Nanobody design against a DUF190 domain-containing protein

The target is a DUF190 domain-containing protein from Pseudomonadota: MTNDILMVRIYLSEADHGKRKTLMQEILTLLQDRHAVQGVTVFRGIAGFGANGEVRADDILRLNVDLPLVIEFFDEPKVAEAAIALLDDIVPGGHIVSWPAKRYGTTALPLKRS

The starting nanobody, numbered sequentially along the chain, is: QVQLQESGGGLVQPGGSLRLSCAASGSLDSNRLVGWYRQVPGKERELVATIRRSGGAYFADSARGRFTISRGNAKNTVYLQMNNLKPEDTAVYYCWSLRSPNRDDETWGQGTQVTVSS

Folding the sequences together gives this model.
Amino acid sequence: MTNDILMVRIYLSEADHGKRKTLMQEILTLLQDRHAVQGVTVFRGIAGFGANGEVRADDILRLNVDLPLVIEFFDEPKVAEAAIALLDDIVPGGHIVSWPAKRYGTTALPLKRS
Amino acid sequence: QVQLQESGGGLVQPGGSLRLSCAASGSLDSNRLVGWYRQVPGKERELVATIRRSGGAYFADSARGRFTISRGNAKNTVYLQMNNLKPEDTAVYYCWSLRSPNRDDETWGQGTQVTVSS
Repeated sequence: MTNDILMVRIYLSEADHGKRKTLMQEILTLLQDRHAVQGVTVFRGIAGFGANGEVRADDILRLNVDLPLVIEFFDEPKVAEAAIALLDDIVPGGHIVSWPAKRYGTTALPLKRS
Repeated sequence: QVQLQESGGGLVQPGGSLRLSCAASGSLDSNRLVGWYRQVPGKERELVATIRRSGGAYFADSARGRFTISRGNAKNTVYLQMNNLKPEDTAVYYCWSLRSPNRDDETWGQGTQVTVSS
């Protein structure tokens, strides 16, 4: 297992849809069913806007506010690149970004926690 | 199962260039990752470059800046352009493809020898 990884983020919104599911659900199902990566985390934004310029923000007075989502995973470069290849057909161009990073080893912390 | 055939290897002087080709025997899936590995005798195969159907490419540090990877117009061909070759680039180069991130879907070519001799 190498310490060199690619971090990957997919930017979308709650309302984005695939064929029969939200885009988020389609991405998670695809990555999970193909055992594509070691793990995936979804972050829900509290506000944002995209290319259309419309600001969307969490609002307790309105139901179904379409908030930003970020799907994040990381793995070694060949695994991450292969996972992105699976997503190329379902995620709009320009919405997947990646960057190199280091993950740190498996050594347990020597200090006792209280 | 697709079969991969490499060509374009050979002997070249340091600083020279070679273009490797990989031809697939059938249609590649739209999600298939394709690329190149190389192997020096006695060492493990190492990743050199990959290309996605969308055209996005990844390069190992040893190749970045000197090598480029592209798909041919024929859909089933991938090229590795190697420039400014060095003796340490001497290896057997393998075309490789992966349908799924899991290793069970890997396909390898037979390999082509690249020798950079000073």

All structures and binding effects here are model predictions, and experiments could show something different.

The first variant carries R99L, and its computed binding goes up compared with the starting design. Position 99 lies in the binder's CDR3, where neither arginine nor leucine keeps a steady hold on the target, so the contacts do not explain the gain. This variant becomes the working design.

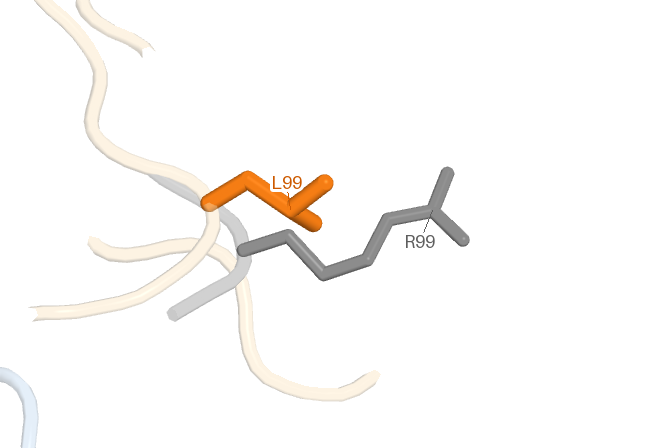
R99L, with no target residue near enough to draw; close-ups show old side chains in gray, new ones in orange and target residues in blue. Each close-up shows one of several predicted models, with close polar atoms joined by dashes; the text follows the consensus of the predictions, so the two can differ.

With R32L + L98I, predicted binding is stronger than in the working design. In CDR1, Arg32 has no lasting contact, whereas Leu32 rests against Ala85 and Leu86 on a target helix. The binder's Asn31 gives up its own contact with Leu86, and in CDR3, Ile98 loses the faint touch that Leu98 had with the target's Lys78 and Ala82. Covering a nonpolar patch with leucine is a plausible source of the gain, though the swaps are not tested separately. Both are carried forward.

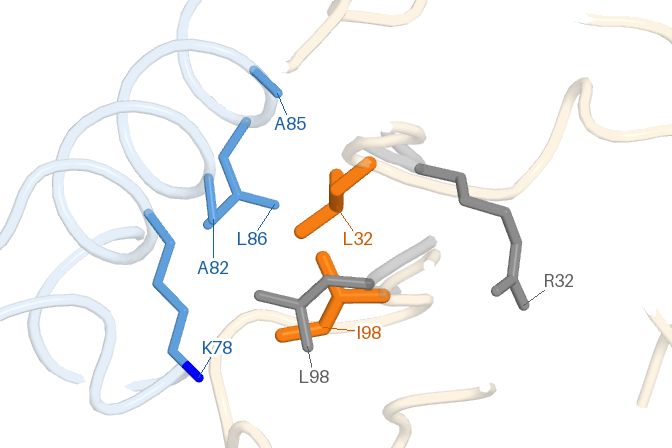
R32L + L98I, with target residues Lys78, Ala82, Ala85 and Leu86.

N31I + P101A + R103L scores above the working design. Position 31 in CDR1 stays clear of the target. In CDR3, Pro101 had covered the target's Ala36 and Leu86; Ala101 only grazes Arg34, and Leu103 takes over the patch from a position where arginine had no steady partner. The backbone of the binder's Ser100 also gains a hydrogen bond to the target's Arg34. The loop seems to settle into a better fit, although no single swap can be credited. All three join the working design.

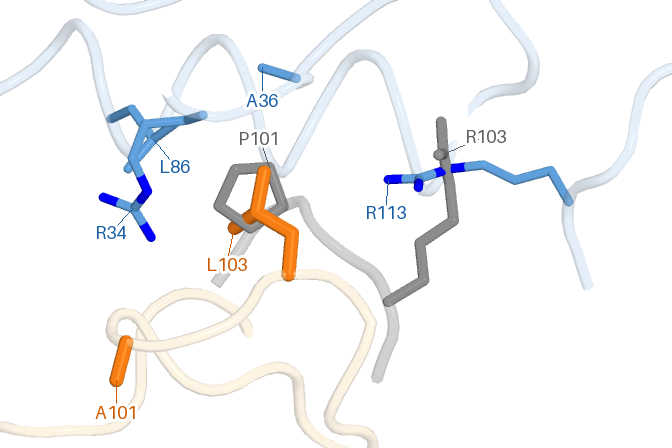
R103L and P101A near target Arg34, Ala36 and Leu86, with the old binder overlaid on the new pose.

Y58D sends computed binding sharply down. Tyr58, in CDR2, lies across the target's Leu6, Pro77 and Glu81, bridging a strand and a helix. With aspartate, the binder cannot be placed reliably on the target. Losing the broad ring is a likely cause, and a negative charge beside Glu81 may add to the cost. Tyr58 stays.

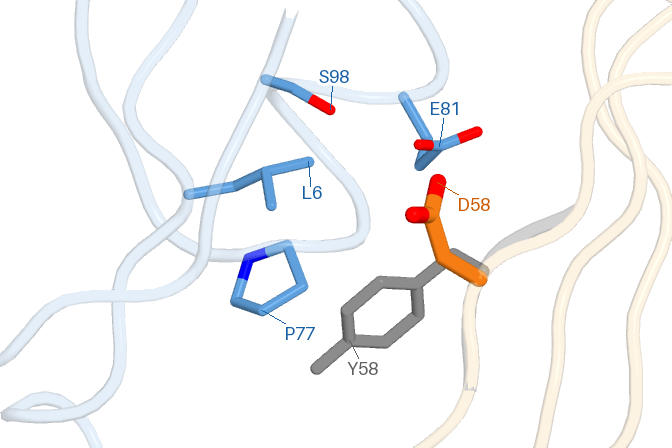
Y58D overlaid on the earlier pose, with target Leu6, Pro77 and Glu81.

For S54K + E106T, predicted binding is about unchanged. In CDR2, Ser54 touches and hydrogen-bonds to the target's Asp88; Lys54 still touches it, bonds to its backbone and adds a salt bridge to Asp89. In CDR3, Thr106 replaces the glutamate's salt bridge to the target's Lys78 with a hydrogen bond, while the binder's Tyr37 and Ile98 move against that lysine. A gain at one site may offset a loss at the other, or both swaps may be neutral. Neither is kept.

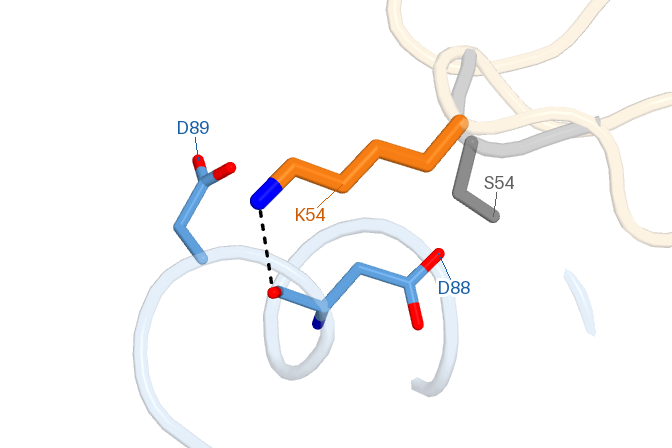
S54K, with target Asp88 and Asp89.

The N102Y + L103D variant is predicted to bind much more weakly, and its position on the target is uncertain. The binder's Asn102 had only brushed the target's Arg34, but Leu103 covered Ala36 and Leu86. A carboxylate is a poor match for that nonpolar surface, though the bulky tyrosine could also disturb CDR3. The pair is dropped.

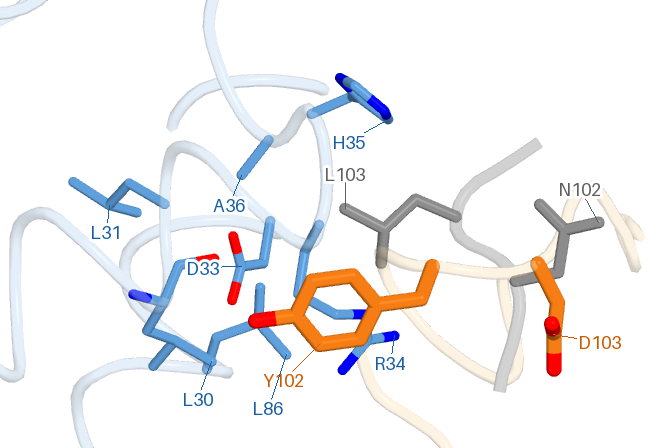
L103D and N102Y overlaid on the earlier pose, near target Arg34, Ala36 and Leu86.

The predicted effect of L103H is negative. Histidine leaves the target's Ala36 and Leu86 and lies against Lys78 and Val79 instead. The binder's Ala101 picks up Ala36, but the backbone hydrogen bond from Ser100 to the target's Arg34 disappears. This single swap suggests that an aliphatic side chain suits the patch better than a polar ring and helps hold CDR3 in place. Leu103 is retained.

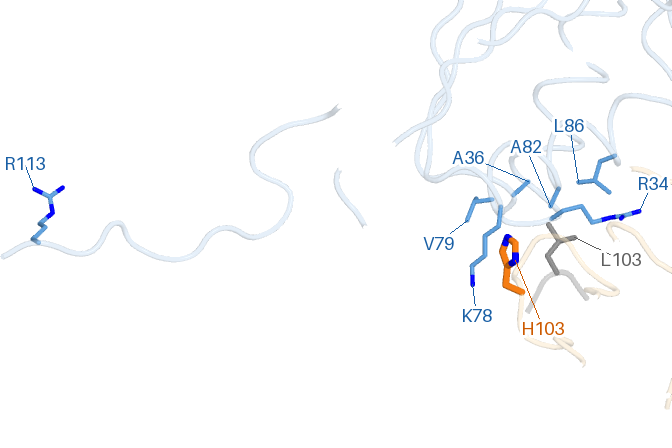
L103H, with target Arg34, Ala36, Lys78, Val79 and Leu86.

S54N + A101Y + E106W scores far below the working design, with no dependable bound arrangement. The swaps alter the binder's hydrogen-bonding partner for target Asp88, put a large ring where Ala101 just reached target Arg34, and remove the salt bridge to target Lys78. Crowding in CDR3 and the lost charge pair are both plausible causes. None of the swaps is adopted.

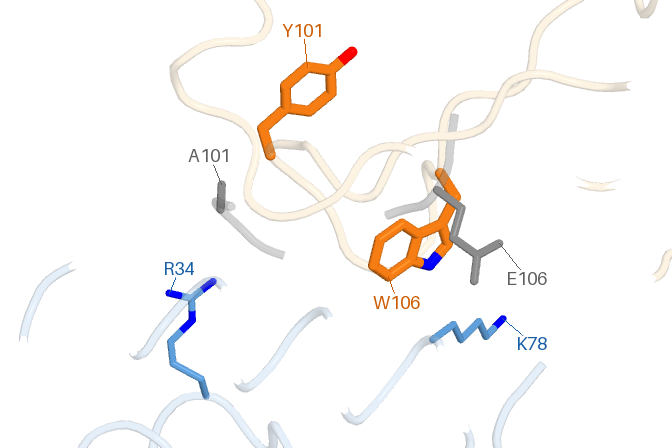
E106W and A101Y overlaid on the earlier pose, with target Arg34 and Lys78.

With L32Q + S100I + L103R, computed binding goes down steeply. Gln32 keeps the leucine's contacts with the target's Ala82, Ala85 and Leu86 and even adds a hydrogen bond to the Ala82 backbone. Ile100 preserves the backbone bond to the target's Arg34, while Arg103 touches Ala36 but no longer Leu86. Much of the contact pattern survives, so the cost may lie in putting polar and charged groups on a nonpolar patch, although the three effects cannot be separated. The variant is set aside.

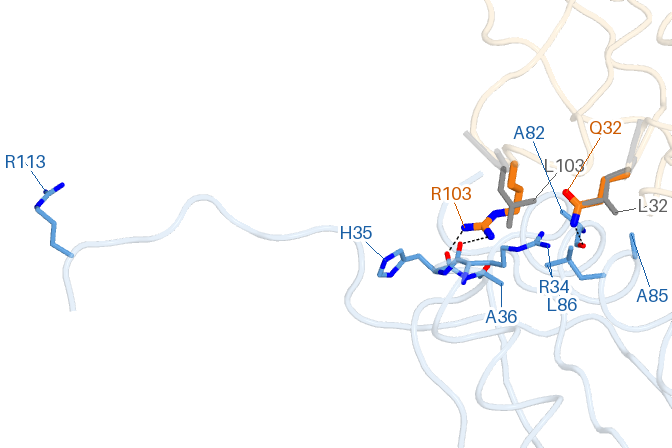
L103R and L32Q, with target Arg34, Ala36, Ala82, Ala85 and Leu86.

E106L makes predicted binding much weaker and leaves the binder without a well-defined placement. Glu106 pairs with the target's Lys78, and leucine can offer that amine neither a charge nor a hydrogen bond. The earlier variant with Thr106 kept a hydrogen bond and held level, albeit alongside S54K, so the position seems to need a polar partner for the lysine. Glu106 remains.

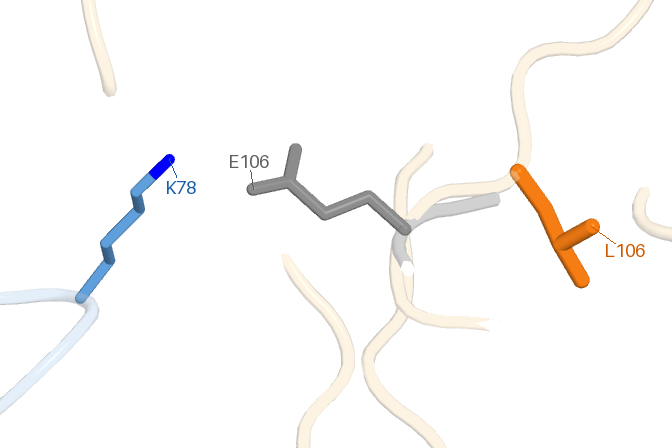
E106L overlaid on the earlier pose, with target Lys78.

Computed binding goes down with R52K. In CDR2, Arg52 forms salt bridges to both Glu81 and Asp88 of the target while lying along Ile84 and Ala85. Lysine keeps the nonpolar contacts and the Glu81 bridge but loses Asp88. The binder's Arg53 also loses its bridge to target Asp89, and a new hydrogen bond from the binder's Thr50 to Glu81 does not make up the difference. Arginine's longer reach and broad guanidinium group probably let it span two acids where lysine serves only one. Arg52 is kept.

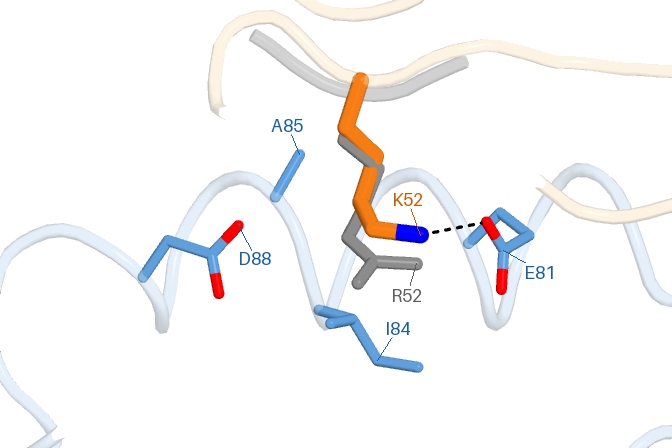
R52K, with target Glu81, Ile84, Ala85 and Asp88.

R52V + A101F is predicted to bind far more weakly, and no reliable complex emerges. Valine is too short and has no charge to replace the arginine's bridges to the target's Glu81 and Asp88. Phenylalanine adds bulk where alanine had only a light touch with target Arg34. Since even lysine falls short at position 52, valine probably accounts for some of the loss. Both swaps are discarded.

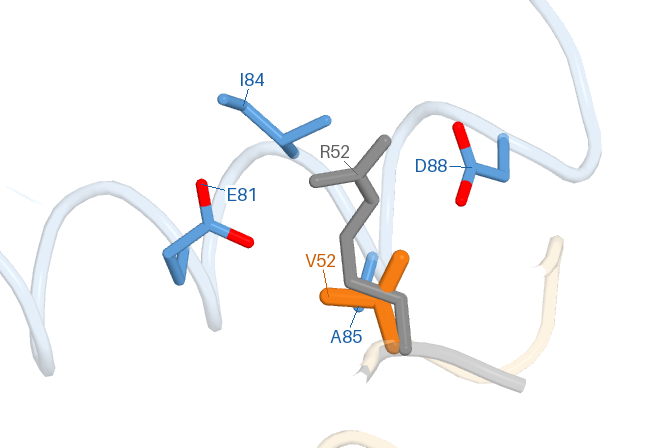
R52V overlaid on the earlier pose, with target Glu81, Ile84, Ala85 and Asp88.

The predicted effect of R52F + Y58F + A101G is strongly negative, and the binding position is unresolved. Phe52 cannot pair with the target's two acids, Phe58 keeps the ring that lay on target Leu6, Pro77 and Glu81 but lacks the hydroxyl, and Gly101 may loosen CDR3. With Arg52 removed at the same time, the result cannot show whether that hydroxyl matters. The working design is unchanged.

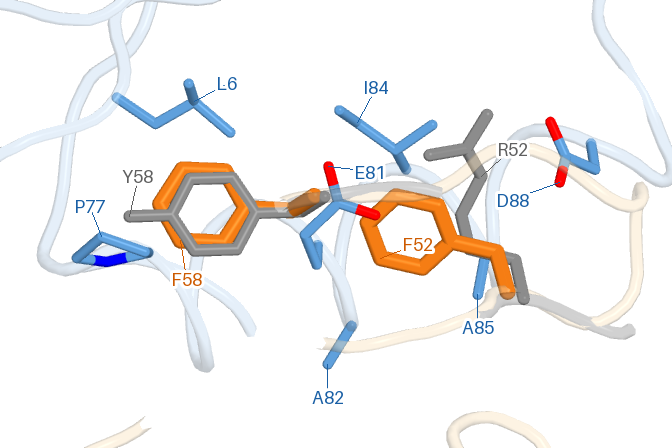
R52F and Y58F overlaid on the earlier pose, with target Leu6, Pro77, Glu81 and Asp88.

T50Y scores well below the working design and gives no trustworthy placement. Thr50, in CDR2, makes only marginal contact with the target's Glu81, which the binder's Leu33, Arg52 and Tyr58 already surround. There is probably no room for a tyrosine ring among them, so a lightly engaged position is not necessarily free space. Threonine stays.

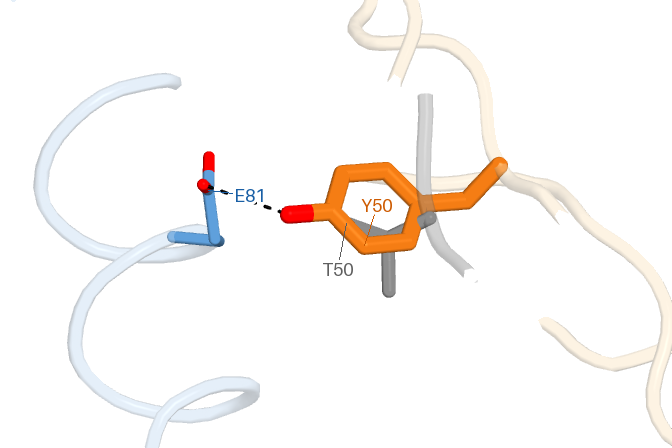
T50Y, with target Glu81.

Under L32W, predicted binding is much weaker. Tryptophan still reaches the target's Ala85 and Leu86 but loses the leucine's contact with Ala82, and the binder's Ser100 no longer bonds to target Arg34. The large, rigid ring may fit the helix poorly and displace CDR3, which suggests that size and shape matter here as well as hydrophobicity. Leu32 is retained.

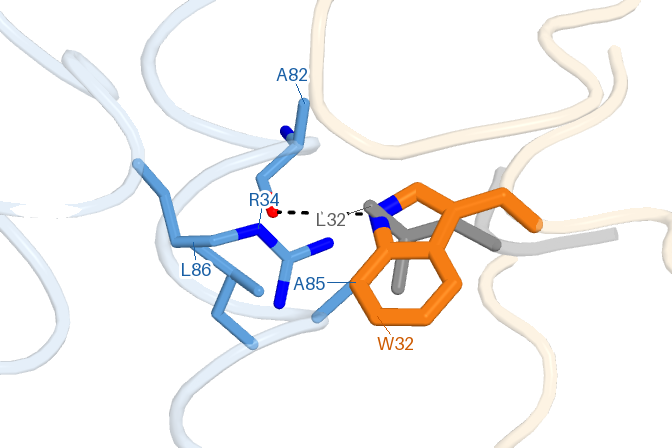
L32W, with target Arg34, Ala82, Ala85 and Leu86.

Y58V brings a large drop in computed binding. Valine just grazes the target's Glu81 and reaches neither Leu6 nor Pro77. The loss spreads: the binder's Leu33 comes off target Ala82 and Arg52 loses its Glu81 salt bridge, with only a new contact between the binder's Tyr37 and target Lys78 in return. The tyrosine appears to help seat the neighboring residues as well as cover its own surface. The swap is rejected.

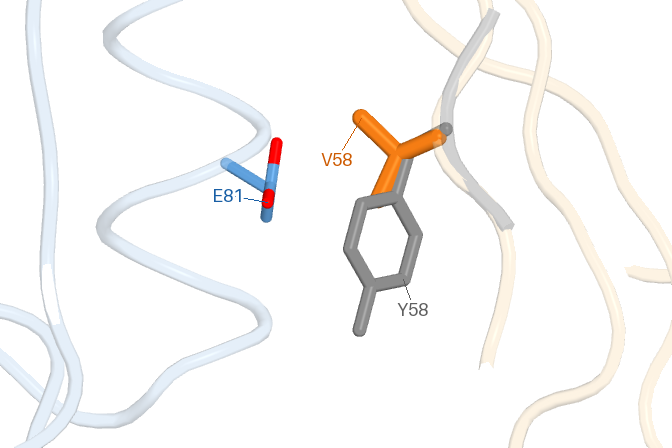
Y58V near target Glu81, with the old binder overlaid on the new pose.

The L33T + R52Y + A101L variant scores far below the working design and cannot be positioned with confidence. In CDR1, Leu33 had rested on the target's Glu81 and Ala82, and threonine is shorter and more polar. Tyr52 gives up the charge behind two salt bridges, and Leu101 enlarges a side chain close to target Arg34. Any of these could contribute, and none is carried forward.

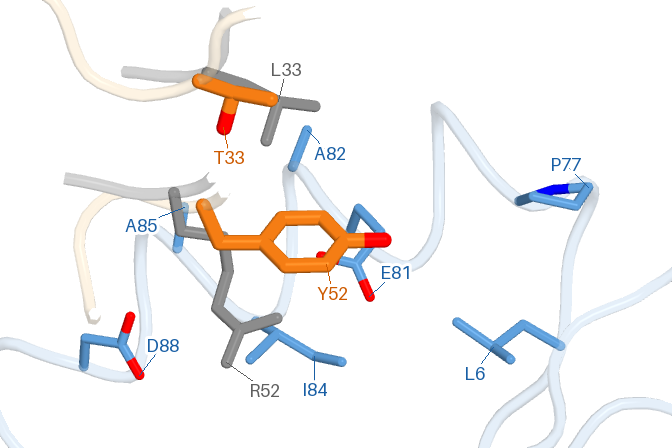
R52Y and L33T overlaid on the earlier pose, with target Glu81, Ala82, Ala85 and Asp88.

With Y58Q, the binder is predicted to bind much more weakly. Like valine, glutamine retains only a slight touch with the target's Glu81, and again the binder's Leu33 loses Ala82 and Arg52 loses its Glu81 bridge. Added contacts from Arg52 to target Asp88 and from Glu106 to target Lys78 do not compensate. Acidic, small nonpolar and neutral polar replacements all do poorly here, which points to a need for the aromatic ring. Tyr58 stays in place.

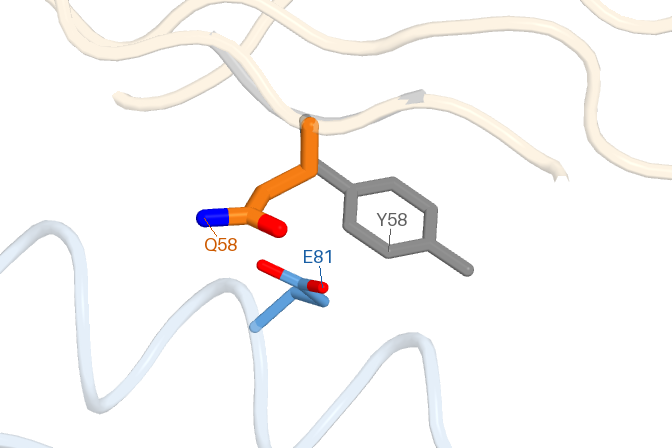
Y58Q near target Glu81, with the old binder overlaid on the new pose.

For R52Y + W96D + S100E, the predicted effect is large and negative, and the complex is poorly defined. Besides removing the Arg52 salt bridges, the variant strips away the CDR3 tryptophan that lay against the target's Lys78 and changes the residue whose backbone bonded to target Arg34. The new acids might seem good partners for those basic residues, but this combination shows no sign of a benefit. It is not adopted.

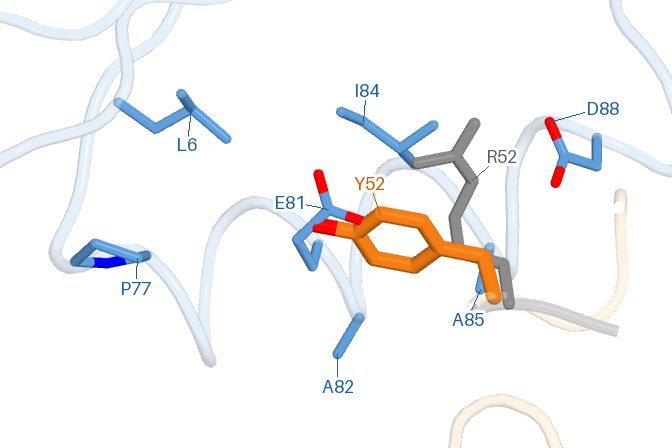
R52Y overlaid on the earlier pose, with target Glu81, Ile84, Ala85 and Asp88.

The best design overall carries N31I + R32L + L98I + R99L + P101A + R103L. It is predicted to bind much more tightly than the starting nanobody, with moderate confidence in the modelled interface.

Its sequence is: QVQLQESGGGLVQPGGSLRLSCAASGSLDSILLVGWYRQVPGKERELVATIRRSGGAYFADSARGRFTISRGNAKNTVYLQMNNLKPEDTAVYYCWSILSANLDDETWGQGTQVTVSS

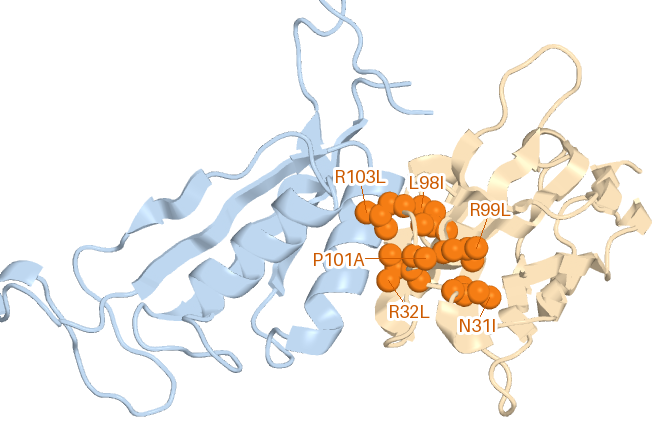
The final complex, with the target in pale blue, the binder in pale orange and side chains that differ from the start as orange spheres.

The predictions favor a binder that follows the target's helical surface from Pro77 to Asp89 and matches its chemistry patch by patch. The nonpolar area formed by the target's Ala36, Ala82, Ala85 and Leu86 is best served by medium-sized aliphatic side chains, here the binder's Leu32 and Leu103, with Leu33 alongside. The acidic stretch favors arginine at binder position 52, spanning target Glu81 and Asp88, supported by Arg53 at Asp89 and a hydrogen-bond donor at position 54. Binder position 58 favors tyrosine, whose ring covers target Leu6 and Pro77. The target's Lys78 favors an acidic or at least hydrogen-bonding partner at binder position 106, with the binder's Trp96 and framework Leu47 resting against it. The backbone of the binder's Ser100 ties CDR3 to target Arg34.

The predictions argue against replacing Arg52, even with lysine, and against removing the ring at binder position 58. They also disfavor polar or charged side chains at 103, a nonpolar one at 106, and large aromatics at 32 or 50. Bulky residues at 101 appear only in combinations that score poorly, so alanine is the cautious choice there.